# Side-chain swaps in a minibinder for dephospho-CoA kinase

Our target was dephospho-CoA kinase from Kandleria.

Target sequence: MTKVIGLTGGIATGKSTVSSYLKKKGYFIIDADMIAHDALMKGKKPYELVCAHFPTVVEEGEINRRALGKIVFHDQKEKDILESYVLPYVREEIEKEIEKHEEVILDVPLLFEKQYDILCDFIIVVSCSYEIQLKRLMERNQFSKEEAHARIMSQMSLAEKEKRADYIIHNDGNLEELYKQVDDVIREVKHAF

Starting binder: MEKEEIIKLKALLLKELLEFNDGDIELYKEYEEFFKKNNFTLDELRSIFEILHTFFGPEDRDD

Here is the predicted structure of the unmutated complex.
Amino acid sequence: MTKVIGLTGGIATGKSTVSSYLKKKGYFIIDADMIAHDALMKGKKPYELVCAHFPTVVEEGEINRRALGKIVFHDQKEKDILESYVLPYVREEIEKEIEKHEEVILDVPLLFEKQYDILCDFIIVVSCSYEIQLKRLMERNQFSKEEAHARIMSQMSLAEKEKRADYIIHNDGNLEELYKQVDDVIREVKHAF
Amino acid sequence: MEKEEIIKLKALLLKELLEFNDGDIELYKEYEEFFKKNNFTLDELRSIFEILHTFFGPEDRDD
Repeated sequence: MTKVIGLTGGIATGKSTVSSYLKKKGYFIIDADMIAHDALMKGKKPYELVCAHFPTVVEEGEINRRALGKIVFHDQKEKDILESYVLPYVREEIEKEIEKHEEVILDVPLLFEKQYDILCDFIIVVSCSYEIQLKRLMERNQFSKEEAHARIMSQMSLAEKEKRADYIIHNDGNLEELYKQVDDVIREVKHAF
Repeated sequence: MEKEEIIKLKALLLKELLEFNDGDIELYKEYEEFFKKNNFTLDELRSIFEILHTFFGPEDRDD
């Protein structure tokens, strides 16, 4: 049975820094967002379904994502149809990838929101203070404070994610402390199997 | 309180859709009218953000 360690966080908490560190340490990372993004590439089942239902968005055998957006962001029913093609495929591909390995890091930004927590034996949440989330979004995305707040509120609260986590890593700006926490948490997770 | 959060989330979503569509003002006006006419719940707006960032944004994540 594959050992599945979930990795998630909140907007601007620096989960990618933790994921990259674990990859350098030799862990196999399943990148759920990459699988989702690649689902619309030629040769994938969702590509075929999108081409059949949304033929006007296909240009020279490629899905024009801007054209697709024009349809699905103006019509909730069409958005639901797109999701019905893509989300089951993403789940199936994640499950297939898990089966190929003895141990994986399942990296899902929206792990709880999309109910991928049921695939995990242990869940790590990368957290930081709300003030740091604001600062990072204002600096990185050129957001006003109000826009950064709205972006944070576009996801399940970090407090709720922390309650559901088995382990919490705090990324409050010190990289050396971050890596130490990652090493300590991973050691504890591996002993808990 | 939820009404204020919905207003703020709609405004941010419209800004991001404008950027996604390379500043297309006519399309922005269509989205603005669409969001004005419809009573979205907070969860529905969150779902729209999710799709925009997952399937239509750059491969790099917002973390």

Nothing was measured in a lab: every structure and every outcome here was computed.

## The first helix

Let's begin with L12V. In the binder's first helix, L12 lay against the target's F143, E147, A150 and R151. Taken alone, this swap was predicted to tighten binding, and the variant became our template, the design on which later swaps were made. Valine gave up A150 but kept the others, while binder E16 gained a salt bridge to target R151. Perhaps the shorter side chain let the helix settle closer.

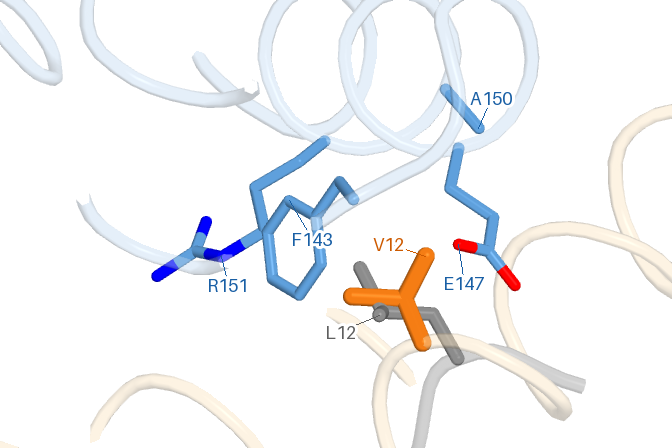
L12V beside target F143, E147, A150 and R151, with the old side chain gray, the new one orange and target residues blue. Throughout, dashed lines are the polar contacts of just the one model drawn; the text follows the consensus of the predictions, so the two can differ.

## The second and third helices

Next came F35Y+H53M+F55V. Binder F35, in the second helix, only grazed target F73. In the third helix, H53 brushed target R151, while F55 rested on target A36, V86 and L87 and hydrogen-bonded through its backbone to R65. Together the swaps seemed to enhance predicted affinity, and all three entered the template. The hydroxyl of Y35 reached the backbone of target F73, V55 lay against target R65 and F73, and M53 made little contact. The new hydrogen bond or the repacking could have helped, but we could not separate them.

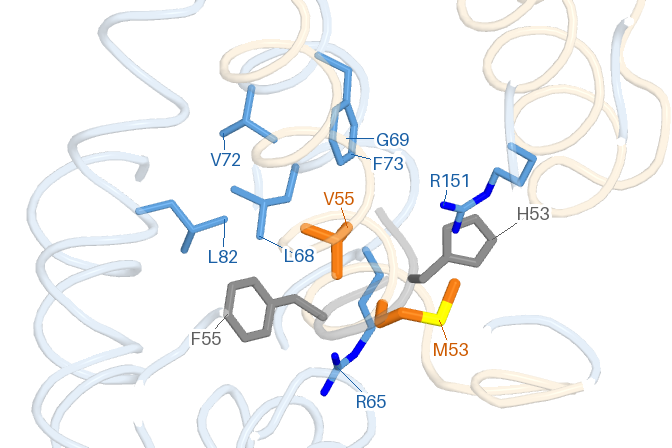
F55V and H53M, with target R65, F73, L82 and R151 among the residues drawn.

In K8R+F34V+F56Y, the original binder residues touched target E146, H74 and F73, respectively. The modelled complex held together far less tightly than the template's, so the variant was dropped. R8 kept E146 and V34 touched F73 and H74, but Y56 left F73 for target R66 and G69. A hydroxyl may have been unwelcome on that greasy patch, though the other swaps could share the blame.

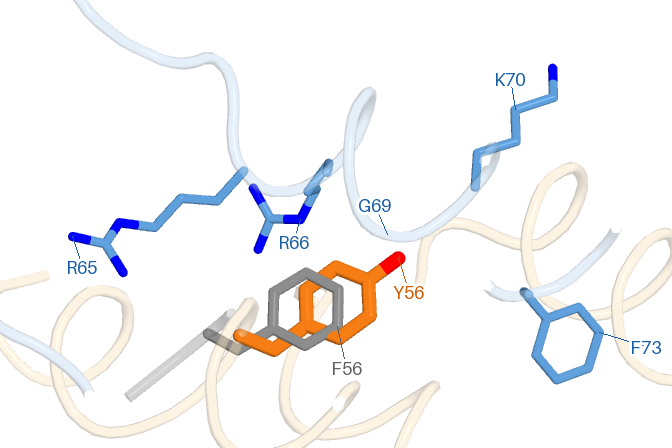
F56Y near target R65, R66, G69, K70 and F73.

Then we had E16M+T54V. Binder E16 held that salt bridge to target R151, and T54 sat against target A36 and V86. Compared with the template, this binder showed a gain in predicted affinity, and both swaps were kept. M16 had no steady partner, so the bridge was apparently dispensable. V54 nestled against target L40 and V86, with backbone hydrogen bonds to H37 and R65. Valine resembles threonine with a methyl replacing the hydroxyl, which plausibly suited these nonpolar neighbours, although it was never tested alone.

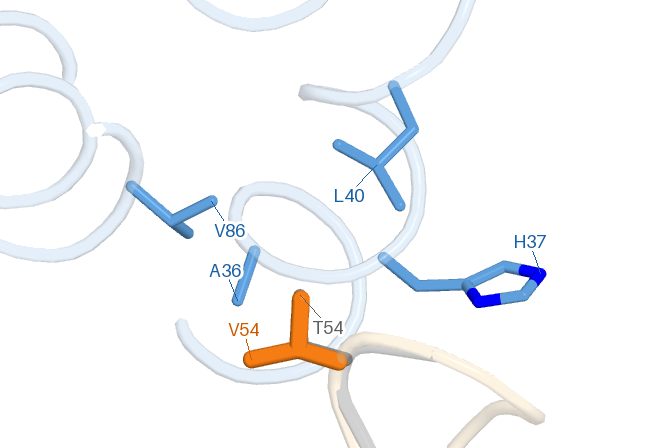
T54V among target A36, H37, L40 and V86.

E30S+F34Y changed the second helix, where E30 skimmed target K70 and H74, and F34 leaned on H74. By prediction, this variant may well have bound as tightly as the template, which stayed in place. S30 hydrogen-bonded to target H74, and Y34 to the backbone of target Q76. Contacts with target E147 and R66 slipped elsewhere, possibly cancelling any benefit.

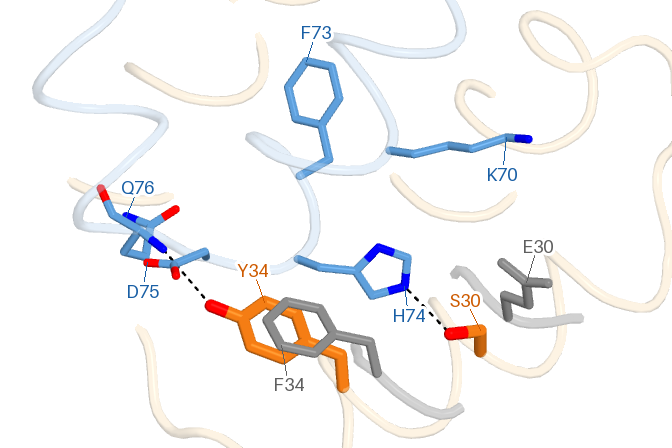
F34Y and E30S beside target K70, F73, H74 and Q76.

## Across the helices and the tail

A11K+N21W+F34S+D62Y spanned the binder. A11 touched target E147, N21 hydrogen-bonded through its backbone to R66, and F34 rested on H74. In the tail, D62 had a salt bridge to target R140 and a backbone hydrogen bond to S16. The set seemed to diminish computed affinity sharply, and we kept none of it. W21 moved onto target K70, while K11, S34 and Y62 scarcely reached the target. The lost charge pair and the thinner packing could both have contributed.

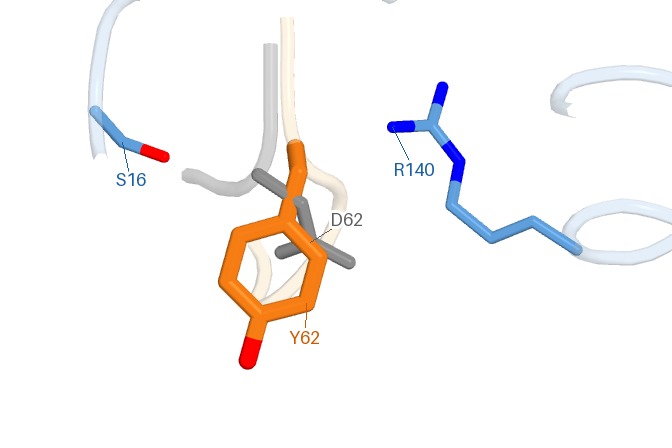
D62Y with target S16 and R140.

I48L+F49M brought us back to the third helix, where I48 lay on target F73 and K79, and F49 on target R151. This complex was predicted to be looser than the template's and was set aside. L48 kept its partners, but M49 hardly met R151, and binder Y31 and Y35 lost their hydrogen bonds to the target's backbone. Even conservative changes in shape may have nudged the neighbouring helix out of position.

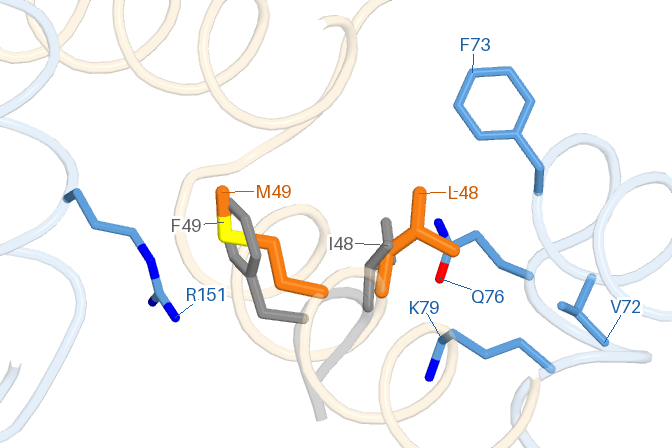
I48L and F49M with target F73, Q76, K79 and R151.

L17Y was a single swap in the first helix, at a leucine touching target F73. Against the template, it showed a loss of predicted affinity, so leucine stayed. Tyrosine still touched F73, and the contacts offered no clear explanation. A larger, more polar ring may simply have fitted less well.

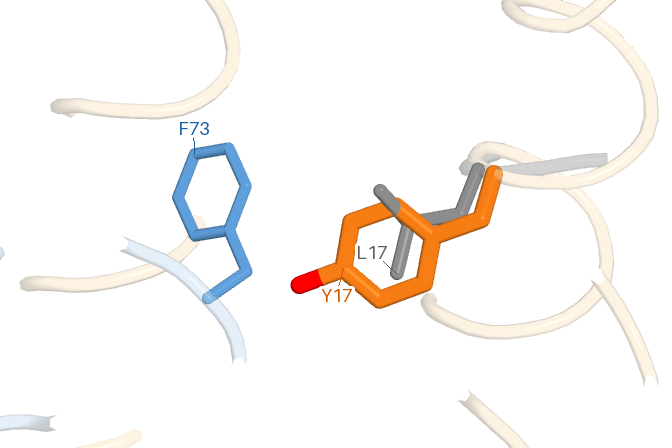
L17Y next to target F73.

Now consider V12L+L27V+F34Y+R46K. Binder V12 touched target F143, E147 and R151, L27 touched K70, F34 touched H74, and R46 hydrogen-bonded to the backbone of S154. This variant was expected to bind far less tightly, and the template stood. L12 regained target A150, but binder K8 and A11 came away from E147. V27 nearly lost K70, K46 lost the hydrogen bond, and Y34 again bonded to the Q76 backbone. The result agreed with the earlier preference for valine at 12, though the shorter side chains at 27 and 46 were suspects too.

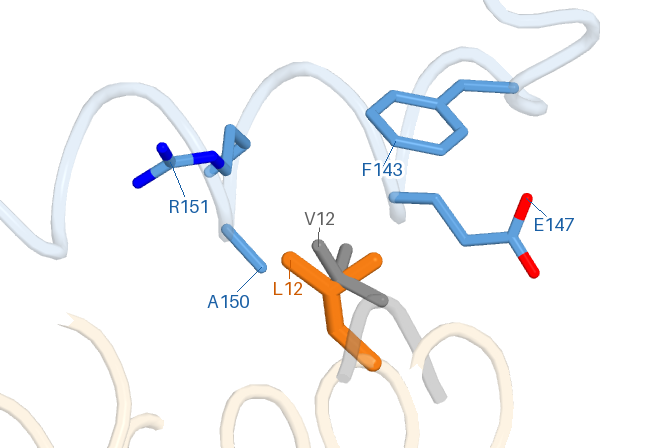
V12L against target F143, E147, A150 and R151.

## The face toward target F73, H74 and R151

In E30S+Y31F+F49H, binder E30 had only a light touch on target K70 and H74, and F49 rested on target R151. Y31 lay on target F73 and H74 and hydrogen-bonded to the backbone of G69 and K70. The combination seemed to lower predicted affinity and was not kept. S30 bonded to H74 and H49 stayed on R151, while F31 kept the packing without the hydrogen bonds. The missing hydroxyl was a likely cause, though a more polar ring at 49 could also have mattered.

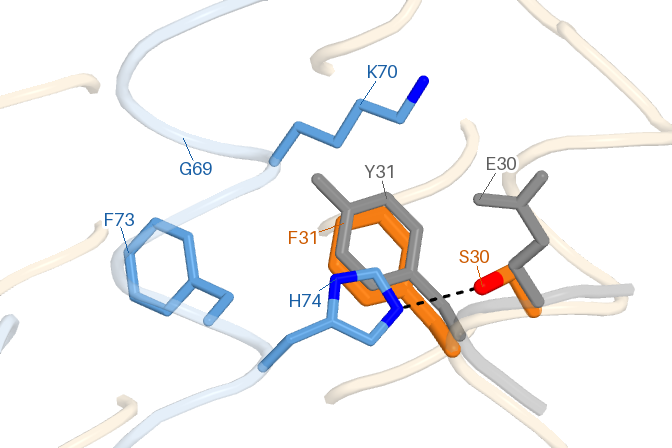
Y31F and E30S beside target G69, K70, F73 and H74.

E30S+F34Y+I51M+D60Y combined the pair we saw earlier, facing target H74, with two other swaps. Binder I51 sat against target F73, K79 and E83, and D60, in the tail, had no steady partner. The complex was computed to be tighter than the template's, and all four swaps were carried forward. S30 bonded to H74, Y34 covered F73 and H74, and M51 extended its reach to target L82, while Y60 stayed free. Since the pair alone had been neutral, methionine's longer, flexible chain was a plausible source of the gain, but an indirect effect of Y60 remained possible.

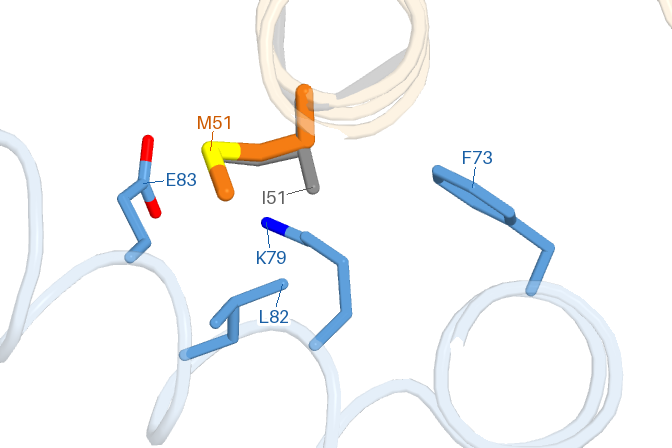
I51M among target F73, K79, L82 and E83.

F49L then changed only the binder ring resting on target R151. Relative to the new template, predicted affinity was essentially unchanged, and phenylalanine was retained. Leucine merely brushed target R151 and S154, suggesting that close aromatic packing was not essential here.

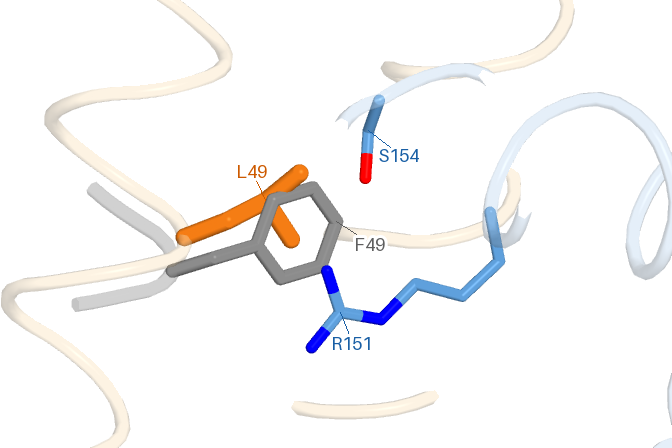
F49L near target R151 and S154.

## The tail, the second helix and its neighbouring loop

Next was Y34A+R46N+D62N+D63L. Binder Y34 covered target F73 and H74, R46 bonded to the backbone of S154, and D62 paired with R151. D63 made backbone hydrogen bonds along the target's loop from A12 to K15. This variant may well have matched the template in predicted binding, and it was not adopted. A34 lost most of its contact, N46 kept the hydrogen bond, and N62 lost the salt bridge. L63 shifted to target N141 and R151. So the tail's elaborate network was apparently replaceable, or its loss was offset.

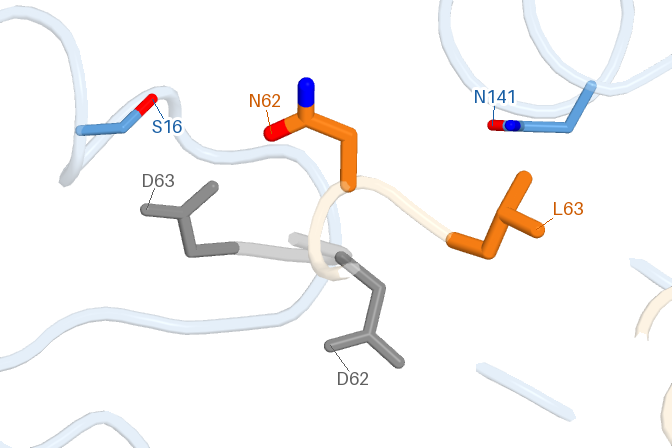
D63L and D62N near target S16 and N141, with the old binder laid onto the new pose.

S30G+Y31Q+Y34I altered the second helix, where S30 bonded to target H74, both tyrosines lay on target F73 and H74, and Y31 bonded to the backbone of G69. These swaps seemed to weaken modelled binding and were discarded. G30 and Q31 had no steady contacts, and I34 kept only H74. Because alanine had just been tolerated at 34, suspicion fell more on the loss of Y31, or on glycine loosening the helix.

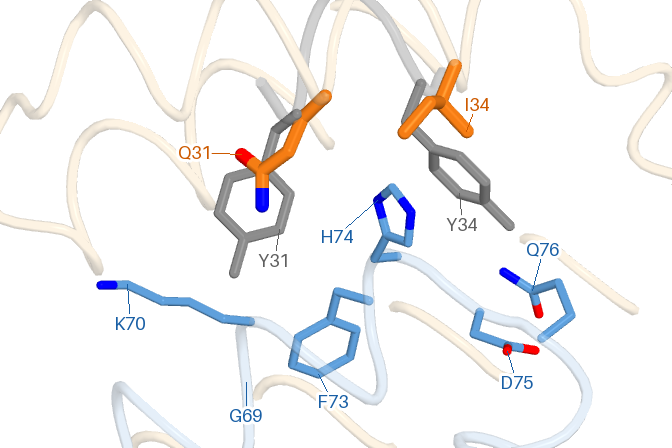
Y31Q and Y34I facing target G69, K70, F73 and H74.

In L27H+R61Q, binder L27 had been lying on target K70, and R61 formed a salt bridge with target D31. The predicted complex was much weaker than the template's, so neither swap survived. H27 still touched K70, but Q61 only grazed target D33 and P109, and binder D24 lost its bridge to target R66. Losing those charge pairs could explain the drop, although neither swap was isolated.

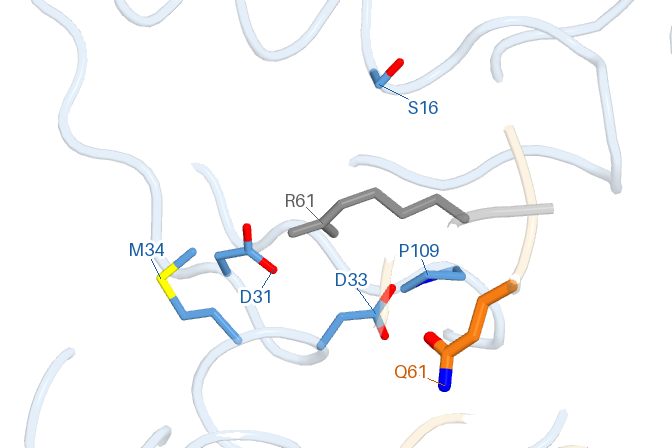
R61Q near target D31, D33 and P109.

D24L+P58V changed two loop positions. Binder D24 paired with target R66, and P58 sat against target D33, M34 and H37. Compared with the template, the variant showed a large loss of predicted affinity and was dropped. No reliable bound arrangement emerged, so we had no new contacts to read. Removing a charge partner or a proline that stiffened the tail might have been responsible.

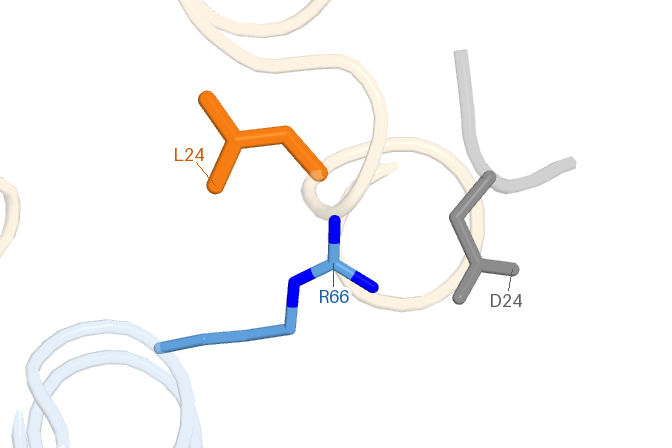
D24L beside target R66, with the variant laid onto the earlier design's pose.

## The whole interface

The best design was therefore the template formed by E30S+F34Y+I51M+D60Y, which also carried L12V, F35Y+H53M+F55V and E16M+T54V. It was predicted to bind far better than the starting binder, with a confidently modelled interface.

Final binder: MEKEEIIKLKAVLLKMLLEFNDGDIELYKSYEEYYKKNNFTLDELRSIFEMLMVVFGPEYRDD

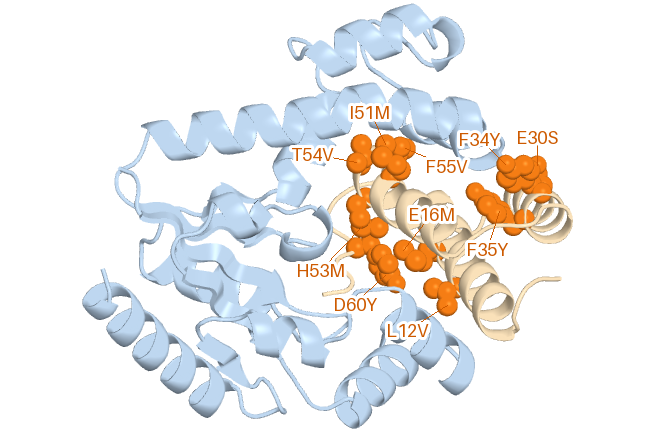
The final complex, with the target pale blue, the binder pale orange and side chains that differ from the start as orange spheres.

So what did this target want? The predictions favored nonpolar cover around target F73, from binder L17, I48, M51, L52, V55 and F56, with tyrosines at 31 and 35 adding hydrogen bonds to the nearby target backbone. They favored compact valines at binder 12, against target F143, E147 and R151, and at 54, against target V86. The best design also kept an acid at 24 for target R66, arginine at 61 for target D31, leucine at 27 and proline at 58. Binder positions 34, 49, 62 and 63 appeared more forgiving.

The predictions argued against tyrosine at 17 and, less directly, against tyrosine at 56, stripping the hydroxyl from 31, or neutralizing 24 or 61. Only the preferences at 12 and 17 and the tolerance at 49 came from single swaps; the rest were inferred from combinations and modelled contacts.